A leucine stands out among the mostly polar residues of this binding site, offering a greasy foothold on one of its β-strands. The target is a DUF2796 domain-containing protein from Thiopseudomonas alkaliphila, and the binder is an 81-residue minibinder that lays two helices against it.

Target sequence: MFSLPRLGAVSFYSLVVFFSAYSSLTAAQPQSALAAHQHGVSQLNIVLEQEQLHLAWQTPAMDVLGFEYLAKTTAEQQQVQQLKQTLQQLENLVTLPAGAQCALQQVELQGAQLSAHTLHDHDHDHDHDHDHDHDHDHDHDHDHDHAEISWHAQLSCAVPKQLTQLSFAPLFAHFPSMQQVQVQLLTSTEQQAATLTAKQSQLQLTP

Starting binder: NSRSRSLLRSLRRMRRFYRLARRLLKRQMRRVRRALRDKGLSRARRRRLRRKLKFLKRFAKSFKRMFKSFERQVRRQMRSQ

The two are predicted to dock like this:
């Protein structure tokens, strides 16, 4: 009596797809990156050292707001505020193993679209406009910096060896126009690159 | 002002994160370079190590770009006040 275990418990979580169609290989050209390069693709850098987990995500504003200009209407301003609230709650982006006992320490959030000022800016401080760091400016002034949102979460995980899987299914559920998240993972012992999609949103790692 | 101080704290935190990533990458690169000095390596193992070193260099570049982009965003925000 032979059963064919062609669908064994293989690769529930091991599907890593590298697409050369990811425009970063060809569209790593920043000048062509604005509208066409950016749609549906974001970058995620993950660092785990000891108990410290860092998730640093950069995404086109289009894929999280639906526009890349500064908000003008009340409805657009409300979308910006809703996005800020969504990005402050880690569970909207990632599910961590409960056994790792992670606690969110900090979220950093930056982007021109998030910092749009109202028409009436009240500031009674006379700040000196002086940079304390006197570095020469190497900015390649590319428009994609204006159209990107940066998100960085720092977590302390009391049991980091339980960080064997991260699920980004919440990210894809919140941002349905996101087609790919290009991941780079760094731990003390492991380095990998991976591409996540809505259908394959889980990242395996060795803490 | 209060907003500028908050932005500087944010940049300081991101800079600490970038320095952590850079230290880990340098440590990993040193390990790979040390392993590549083994004269007994098979050709296949040597190729794997060289590919890993290339990956680490690309990773370091990507991380630096992310930090520099964040730094520019913060400086732009500070100037617009």
């Amino acid at each position: 009596m032979f059963s064919l275990p062609r669908l064994g418990a293989v690769s529930f979580y091991s599907l890593v797809v590298f697409f050369s169609a990811y425009s970063s290989l060809t569209a790593a050209q920043p000048q062509s990156a604005l509208a066409a390069h950016q749609h549906g693709v974001s970058q995620l850098n993950i660092v785990l050292e000891q108990e410290q987990l860092h998730l640093a995500w950069q995404t086109p504003a289009m894929d999280v707001l639906g526009f890349e200009y500064l908000a003008k209407t009340t409805a657009e301003q409300q979308q910006v505020q809703q996005l800020k609230q969504t990005l402050q709650q880690l569970e909207n982006l990632v599910t961590l193993p409960a056994g790792a006992q992670c606690a969110l320490q900090q979220v950093e959030l930056q982007g021109a679209q998030l910092s749009a000022h109202t028409l009436h800016d009240h500031d009674h401080d006379h700040d000196h406009d002086h940079d304390h760091d006197h570095d020469h400016d190497h900015d390649h002034d590319h428009d994609h910096d204006h159209a990107e949102i940066s998100w960085h979460a720092q977590l302390s995980c009391a049991v980091p060896k339980q960080l064997t899987q991260l699920s980004f299914a919440p990210l894809f559920a919140h941002f349905p126009s996101m087609q790919q998240v290009q991941v780079q993972l760094l731990t003390s012992t492991e380095q990998q690159a991976a591409t996540l999609t809505a259908k394959q949103s889980q990242l395996q790692l060795t803490p | 002002n209060s907003r500028s101080r908050s932005l500087l704290r944010s940049l300081r935190r991101m800079r600490r994160f970038y320095r952590l990533a850079r230290r880990l990458l340098k440590r990993q690169m040193r390990r790979v370079r040390r392993a590549l000095r083994d004269k007994g390596l098979s050709r296949a193992r040597r190729r794997r190590l060289r590919r890993k070193l290339k990956f680490l260099k690309r990773f370091a570049k990507s991380f630096k770009r992310m930090f520099k982009s964040f730094e520019r965003q913060v400086r732009r925000q500070m100037r617009s006040q």

None of these binders has been made or assayed, so every structure and outcome is a prediction.

At the outset, binder L24 and L25 on the first helix rest on that leucine, target L186, while F17 covers target V47, H54, A56 and H152. The second helix runs from target Q191 across to Q110. Replacements are always in the binder.

## Trial 1: positions 13, 66 and 80

Combining R to K at position 13, M to F at 66 and S to A at 80 is predicted to impair binding relative to the start. K13 keeps the salt bridge to target E108, and position 80 had little contact to lose. F66 trades target N45 for W57, the binder shifts, and R31 loses its hydrogen bond to the backbone of target S188. No single replacement can be blamed.

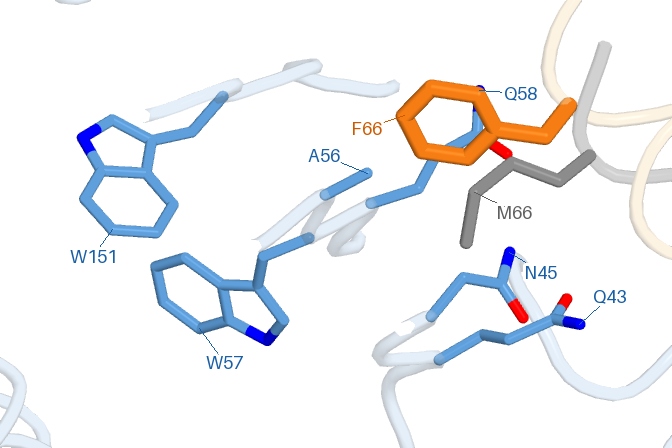
M to F at position 66 near target A56, W57 and Q58, with the old side chain gray, the new one orange and target residues blue. Each close-up shows one of several predicted models, with close polar atoms joined by dashes; some don't hold up in repeat predictions, and the text doesn't count them.

## Trial 2: positions 17, 25 and 70

F to L at position 17, L to A at 25 and F to L at 70 together underperform in silico. L17 no longer reaches target V47 or A56, A25 only grazes L186, and L70 keeps Q110 but loses E108 and S150. The binder moves, and its Q73 loses its contacts too. Smaller side chains probably leave too much of the sheet uncovered.

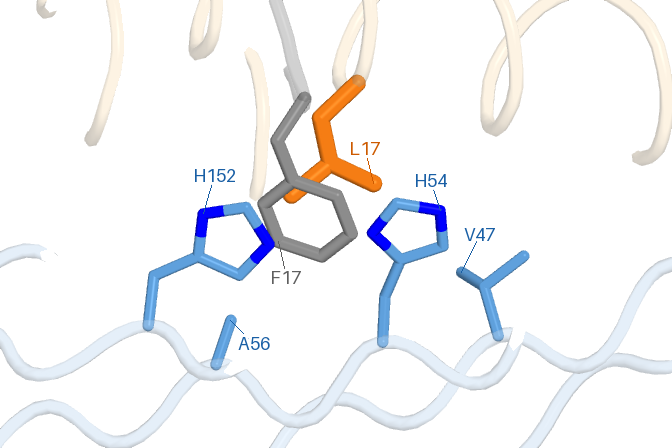
F to L at position 17, with target V47, H54, A56 and H152.

## Trial 3: positions 20, 69 and 73

L to N at position 20, S to K at 69 and Q to S at 73 bring a large predicted loss. No reliable binding pose emerges, so only the old contacts can guide us. L20 lay against target V47 and E49, S69 hydrogen-bonded to D145, and Q73 bonded to S150 and the E148 backbone, which serine may be too short to span.

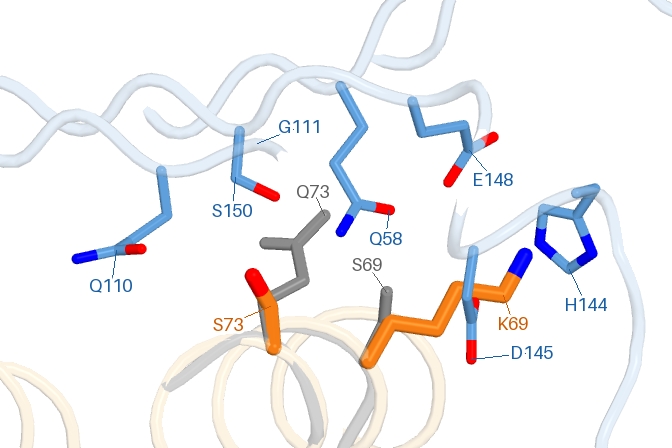
Q to S at position 73 and S to K at 69, overlaid on the earlier pose near target Q110, D145, E148 and S150.

## Trial 4: positions 20, 59 and 63

L to Q at position 20, with F to T at both 59 and 63, is expected to hurt badly. Again the placement is uncertain. F59 had covered target Q184, L185 and L186, and F63 had covered N45 and V47. Making three hydrophobic residues polar plausibly removes much of the drive to bury this surface.

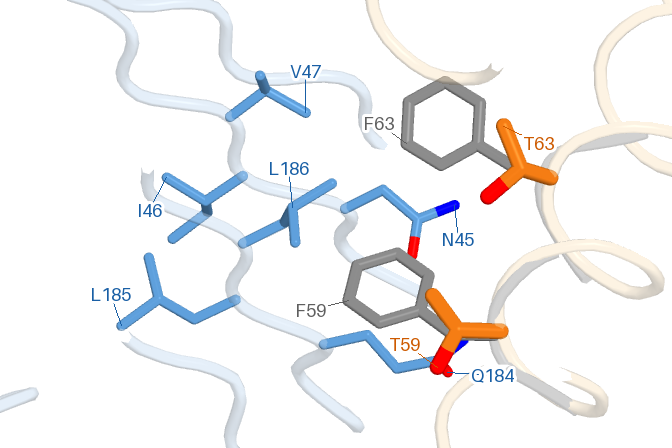
F to T at positions 59 and 63, overlaid on the earlier pose near target N45, V47, Q184 and L186.

## Trial 5: positions 20, 70 and 72

With L to H at position 20, F to L at 70 and R to N at 72, the binder is predicted to bind far worse. It has no trustworthy pose. The replacements disturb the L20 packing, remove the ring lying over target E108, Q110 and S150, and give up the salt bridge to D145. Any of these could contribute.

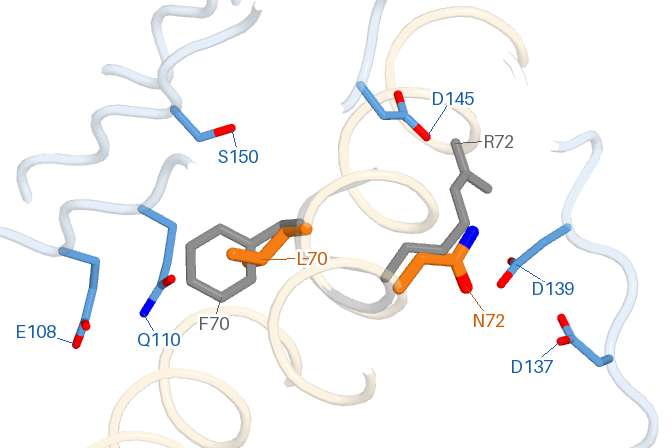
F to L at position 70 and R to N at 72, overlaid on the earlier pose near target E108, Q110, D145 and S150.

## Trial 6: position 77

Q to E at position 77 is predicted to improve binding, and this design becomes the current lead. Near the end of the second helix, the hydrogen bond switches from target S115 to Q110 as the binder shifts. A carboxylate is a good acceptor for a glutamine's amide hydrogens, which may explain the gain.

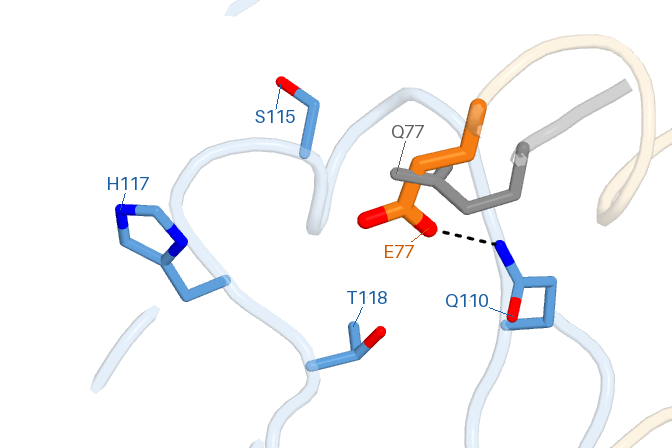
Q to E at position 77, with target Q110 and S115.

## Trial 7: positions 10, 19 and 62

S to I at position 10, R to L at 19 and S to N at 62 outperform the current lead in silico, and all are carried forward. I10 exchanges a hydrogen bond to target E108 for packing against it. N62 keeps the bond to target Q184 and adds packing, while position 19 has no lasting contact either way. The binder resettles, gaining contacts along its second helix and losing some along its first. Added packing may be the benefit, but the credit is shared.

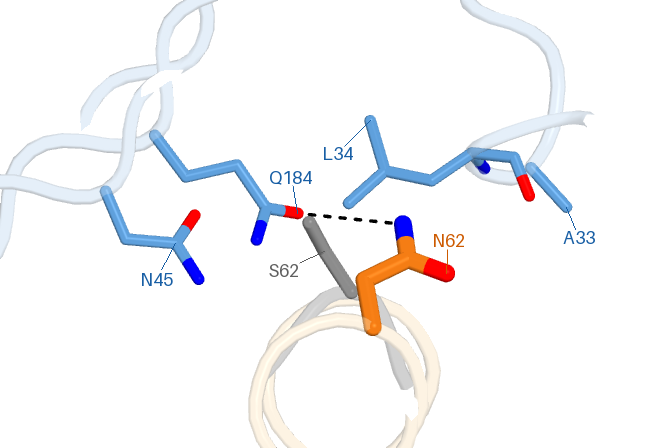
S to N at position 62, with target N45 and Q184.

## Trial 8: positions 59, 66 and 69

F to A at position 59, M to F at 66 and S to N at 69 give a predicted gain and make the new current lead. A59 gives up the ring's broad contacts and touches only target Q191. F66 leaves target Q43 and N45 to cover A56, W57, Q58 and S150, with a backbone hydrogen bond to Q58. N69 keeps a bond to target Q58 but drops D145, and binder Q28 gains contacts with the target's T187 to E190 loop.

F66 also appeared in the unfavorable first trial, so its value may depend on its neighbors. Perhaps shrinking position 59 lets the helix accommodate it.

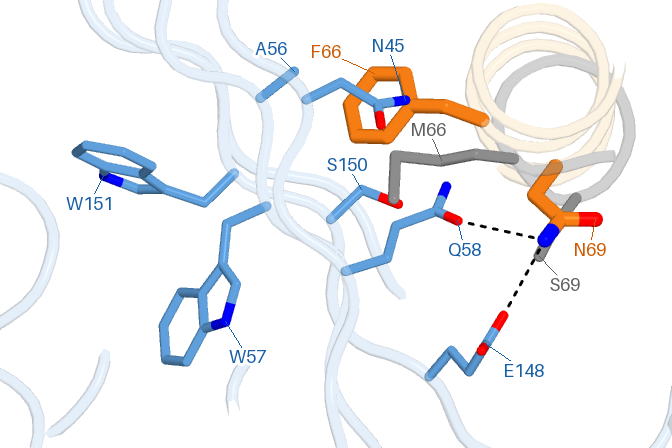
M to F at position 66 and S to N at 69, with target A56, W57, Q58 and S150.

## Trial 9: positions 25, 55 and 65

L to M at position 25, F to E at 55 and R to K at 65 leave predicted binding about the same, and the current lead stays. M25 still covers target L186, position 55 only brushes Q191 either way, and K65 lets go of L34. The last two positions appear peripheral.

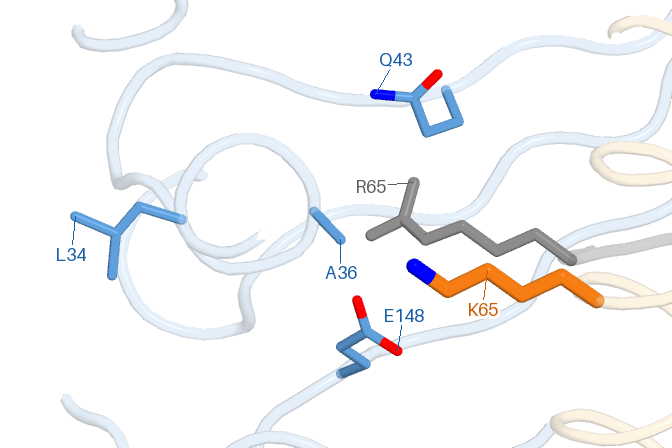
R to K at position 65, near target L34.

## Trial 10: positions 20, 52 and 73

L to N at position 20, K to T at 52 and Q to L at 73 are predicted to impair binding severely. No dependable pose is found. In the current lead, L20 rests on target E49, K52 hydrogen-bonds to Q191, and Q73 bonds to E148 and S150. Threonine lacks lysine's reach, and a leucine side chain cannot hydrogen-bond.

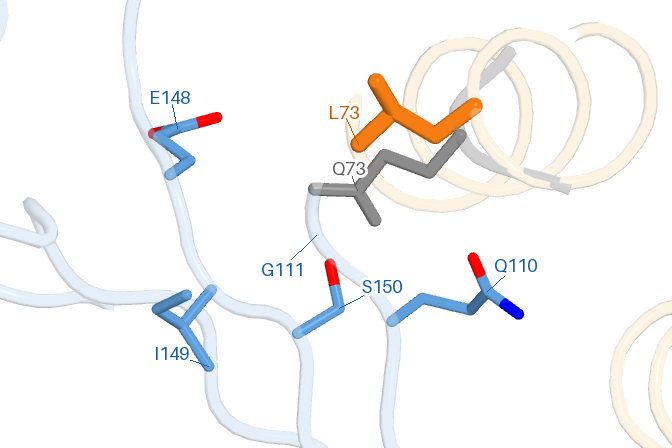
Q to L at position 73, overlaid on the earlier pose near target Q110, E148 and S150.

## Trial 11: position 73

Q to N at position 73 makes no appreciable difference in silico and is not kept. The shorter amide loses target S150 but hydrogen-bonds to Q110 and E148, suggesting that this polar patch offers interchangeable partners.

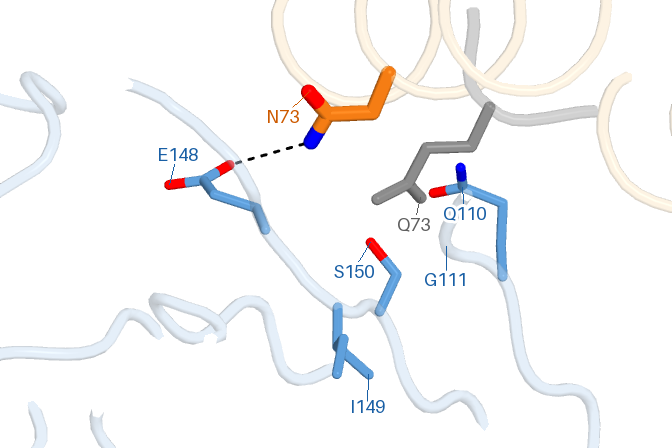
Q to N at position 73, with target Q110, E148 and S150.

## Trial 12: position 66

F to W at position 66 is expected to hurt. The indole keeps target A56 and picks up N45, but loses W57, Q58 and S150. The binder shifts, and its K52 releases target Q191. Tryptophan is probably too bulky to sit where phenylalanine does.

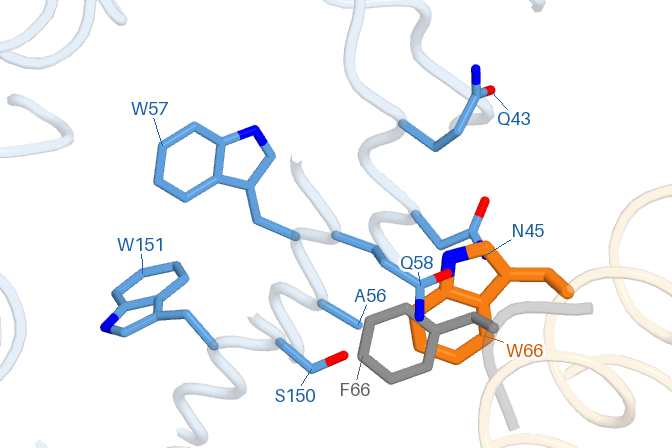
F to W at position 66, with target N45, A56, W57, Q58 and S150.

## Trial 13: position 10

I to L at position 10 is predicted to be neutral, so isoleucine stays. Leucine still meets target E108 and also reaches Q110, while a shift in pose trades contacts elsewhere. Either aliphatic shape seems acceptable.

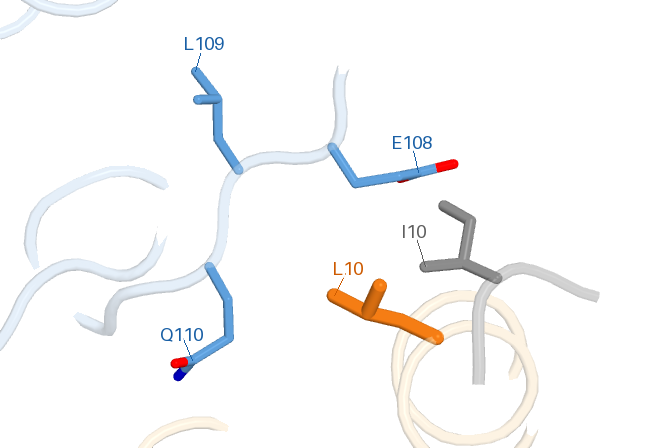
I to L at position 10, with target E108 and Q110.

## Trial 14: positions 20, 62 and 65

L to K at position 20, N to Y at 62 and R to M at 65 underperform by a wide margin in silico. The pose is unresolved, so there is no evidence that K20 pairs with target E49. Y62 may crowd the space by target N45 and Q184, while R65's contact with target L34 already looked dispensable. Every variant replacing L20 has fared this way, though always with other replacements alongside.

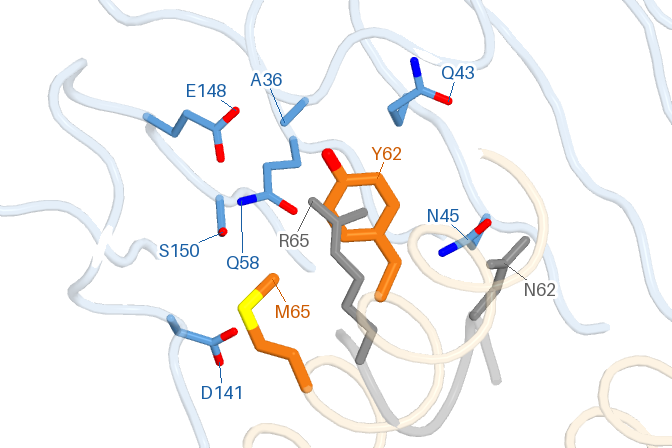
N to Y at position 62 and R to M at 65, overlaid on the earlier pose near target Q43, N45 and Q58.

## Trial 15: position 75

R to K at position 75 leaves predicted binding essentially unchanged and is not adopted. The charge is conserved, and neither side chain engages the target consistently.

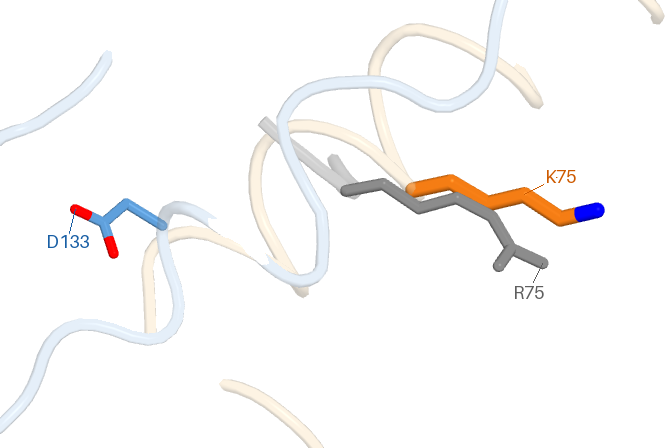
R to K at position 75, with target D133.

## Trial 16: positions 55, 65 and 73

F to K at position 55, R to D at 65 and Q to R at 73 tie with the current lead in silico and are not retained. K55 remains marginal, and D65 loses target L34. R73 hydrogen-bonds to target Q110 and S150 and forms a salt bridge with E148, yet the set brings no net advantage.

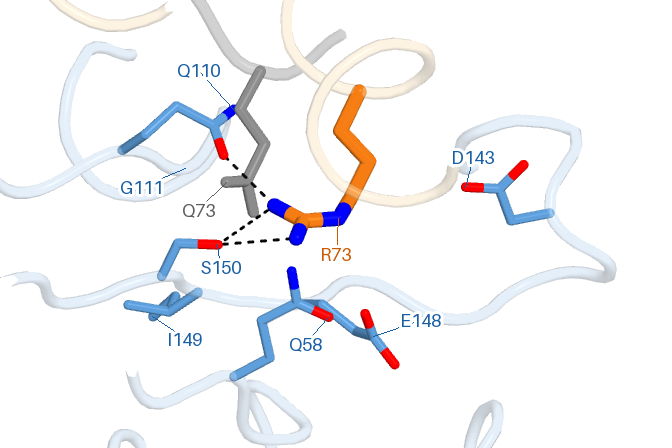
Q to R at position 73, with target Q110, E148 and S150.

## What this target wants

The best design comes from trial 8, carrying I10, L19, A59, N62, F66, N69 and E77. It is predicted to bind far better than the start, with a confidently modelled interface.

Final binder: NSRSRSLLRILRRMRRFYLLARRLLKRQMRRVRRALRDKGLSRARRRRLRRKLKFLKRAAKNFKRFFKNFERQVRREMRSQ

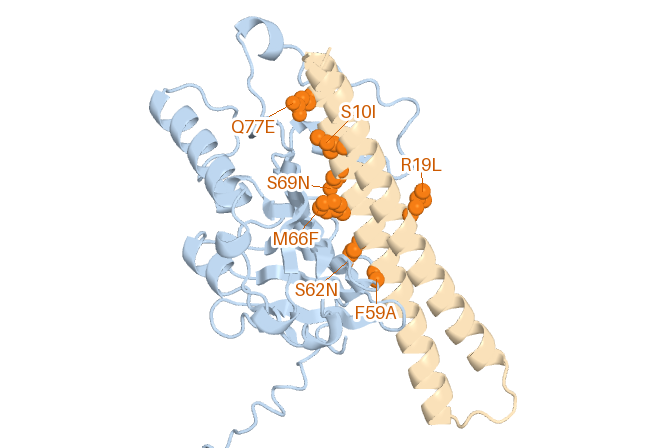
The final complex, with the target pale blue, the binder pale orange and side chains that differ from the start as orange spheres.

The predictions favor hydrophobic cover across the target's strands: binder phenylalanines at 17, 63, 66 and 70, leucine at 20, and aliphatic side chains at 24 and 25 over target L186. Much of this evidence comes from combined replacements. Bulk is not needed everywhere, since position 59 accepts alanine in the final setting.

Around that core, they favor glutamate at binder position 77 for target Q110 and a hydrogen-bonding Q, N or R at 73. The best design also has asparagines at 62 and 69, R13 paired with target E108, and Q28, R31 and K52 bonding along target T187 to Q191. Position 10 takes isoleucine or leucine, while 55, 65 and 75 tolerate change. The predictions argue against tryptophan at 66, shrinking the rings at 17 and 70 together, and polar or charged residues at 20.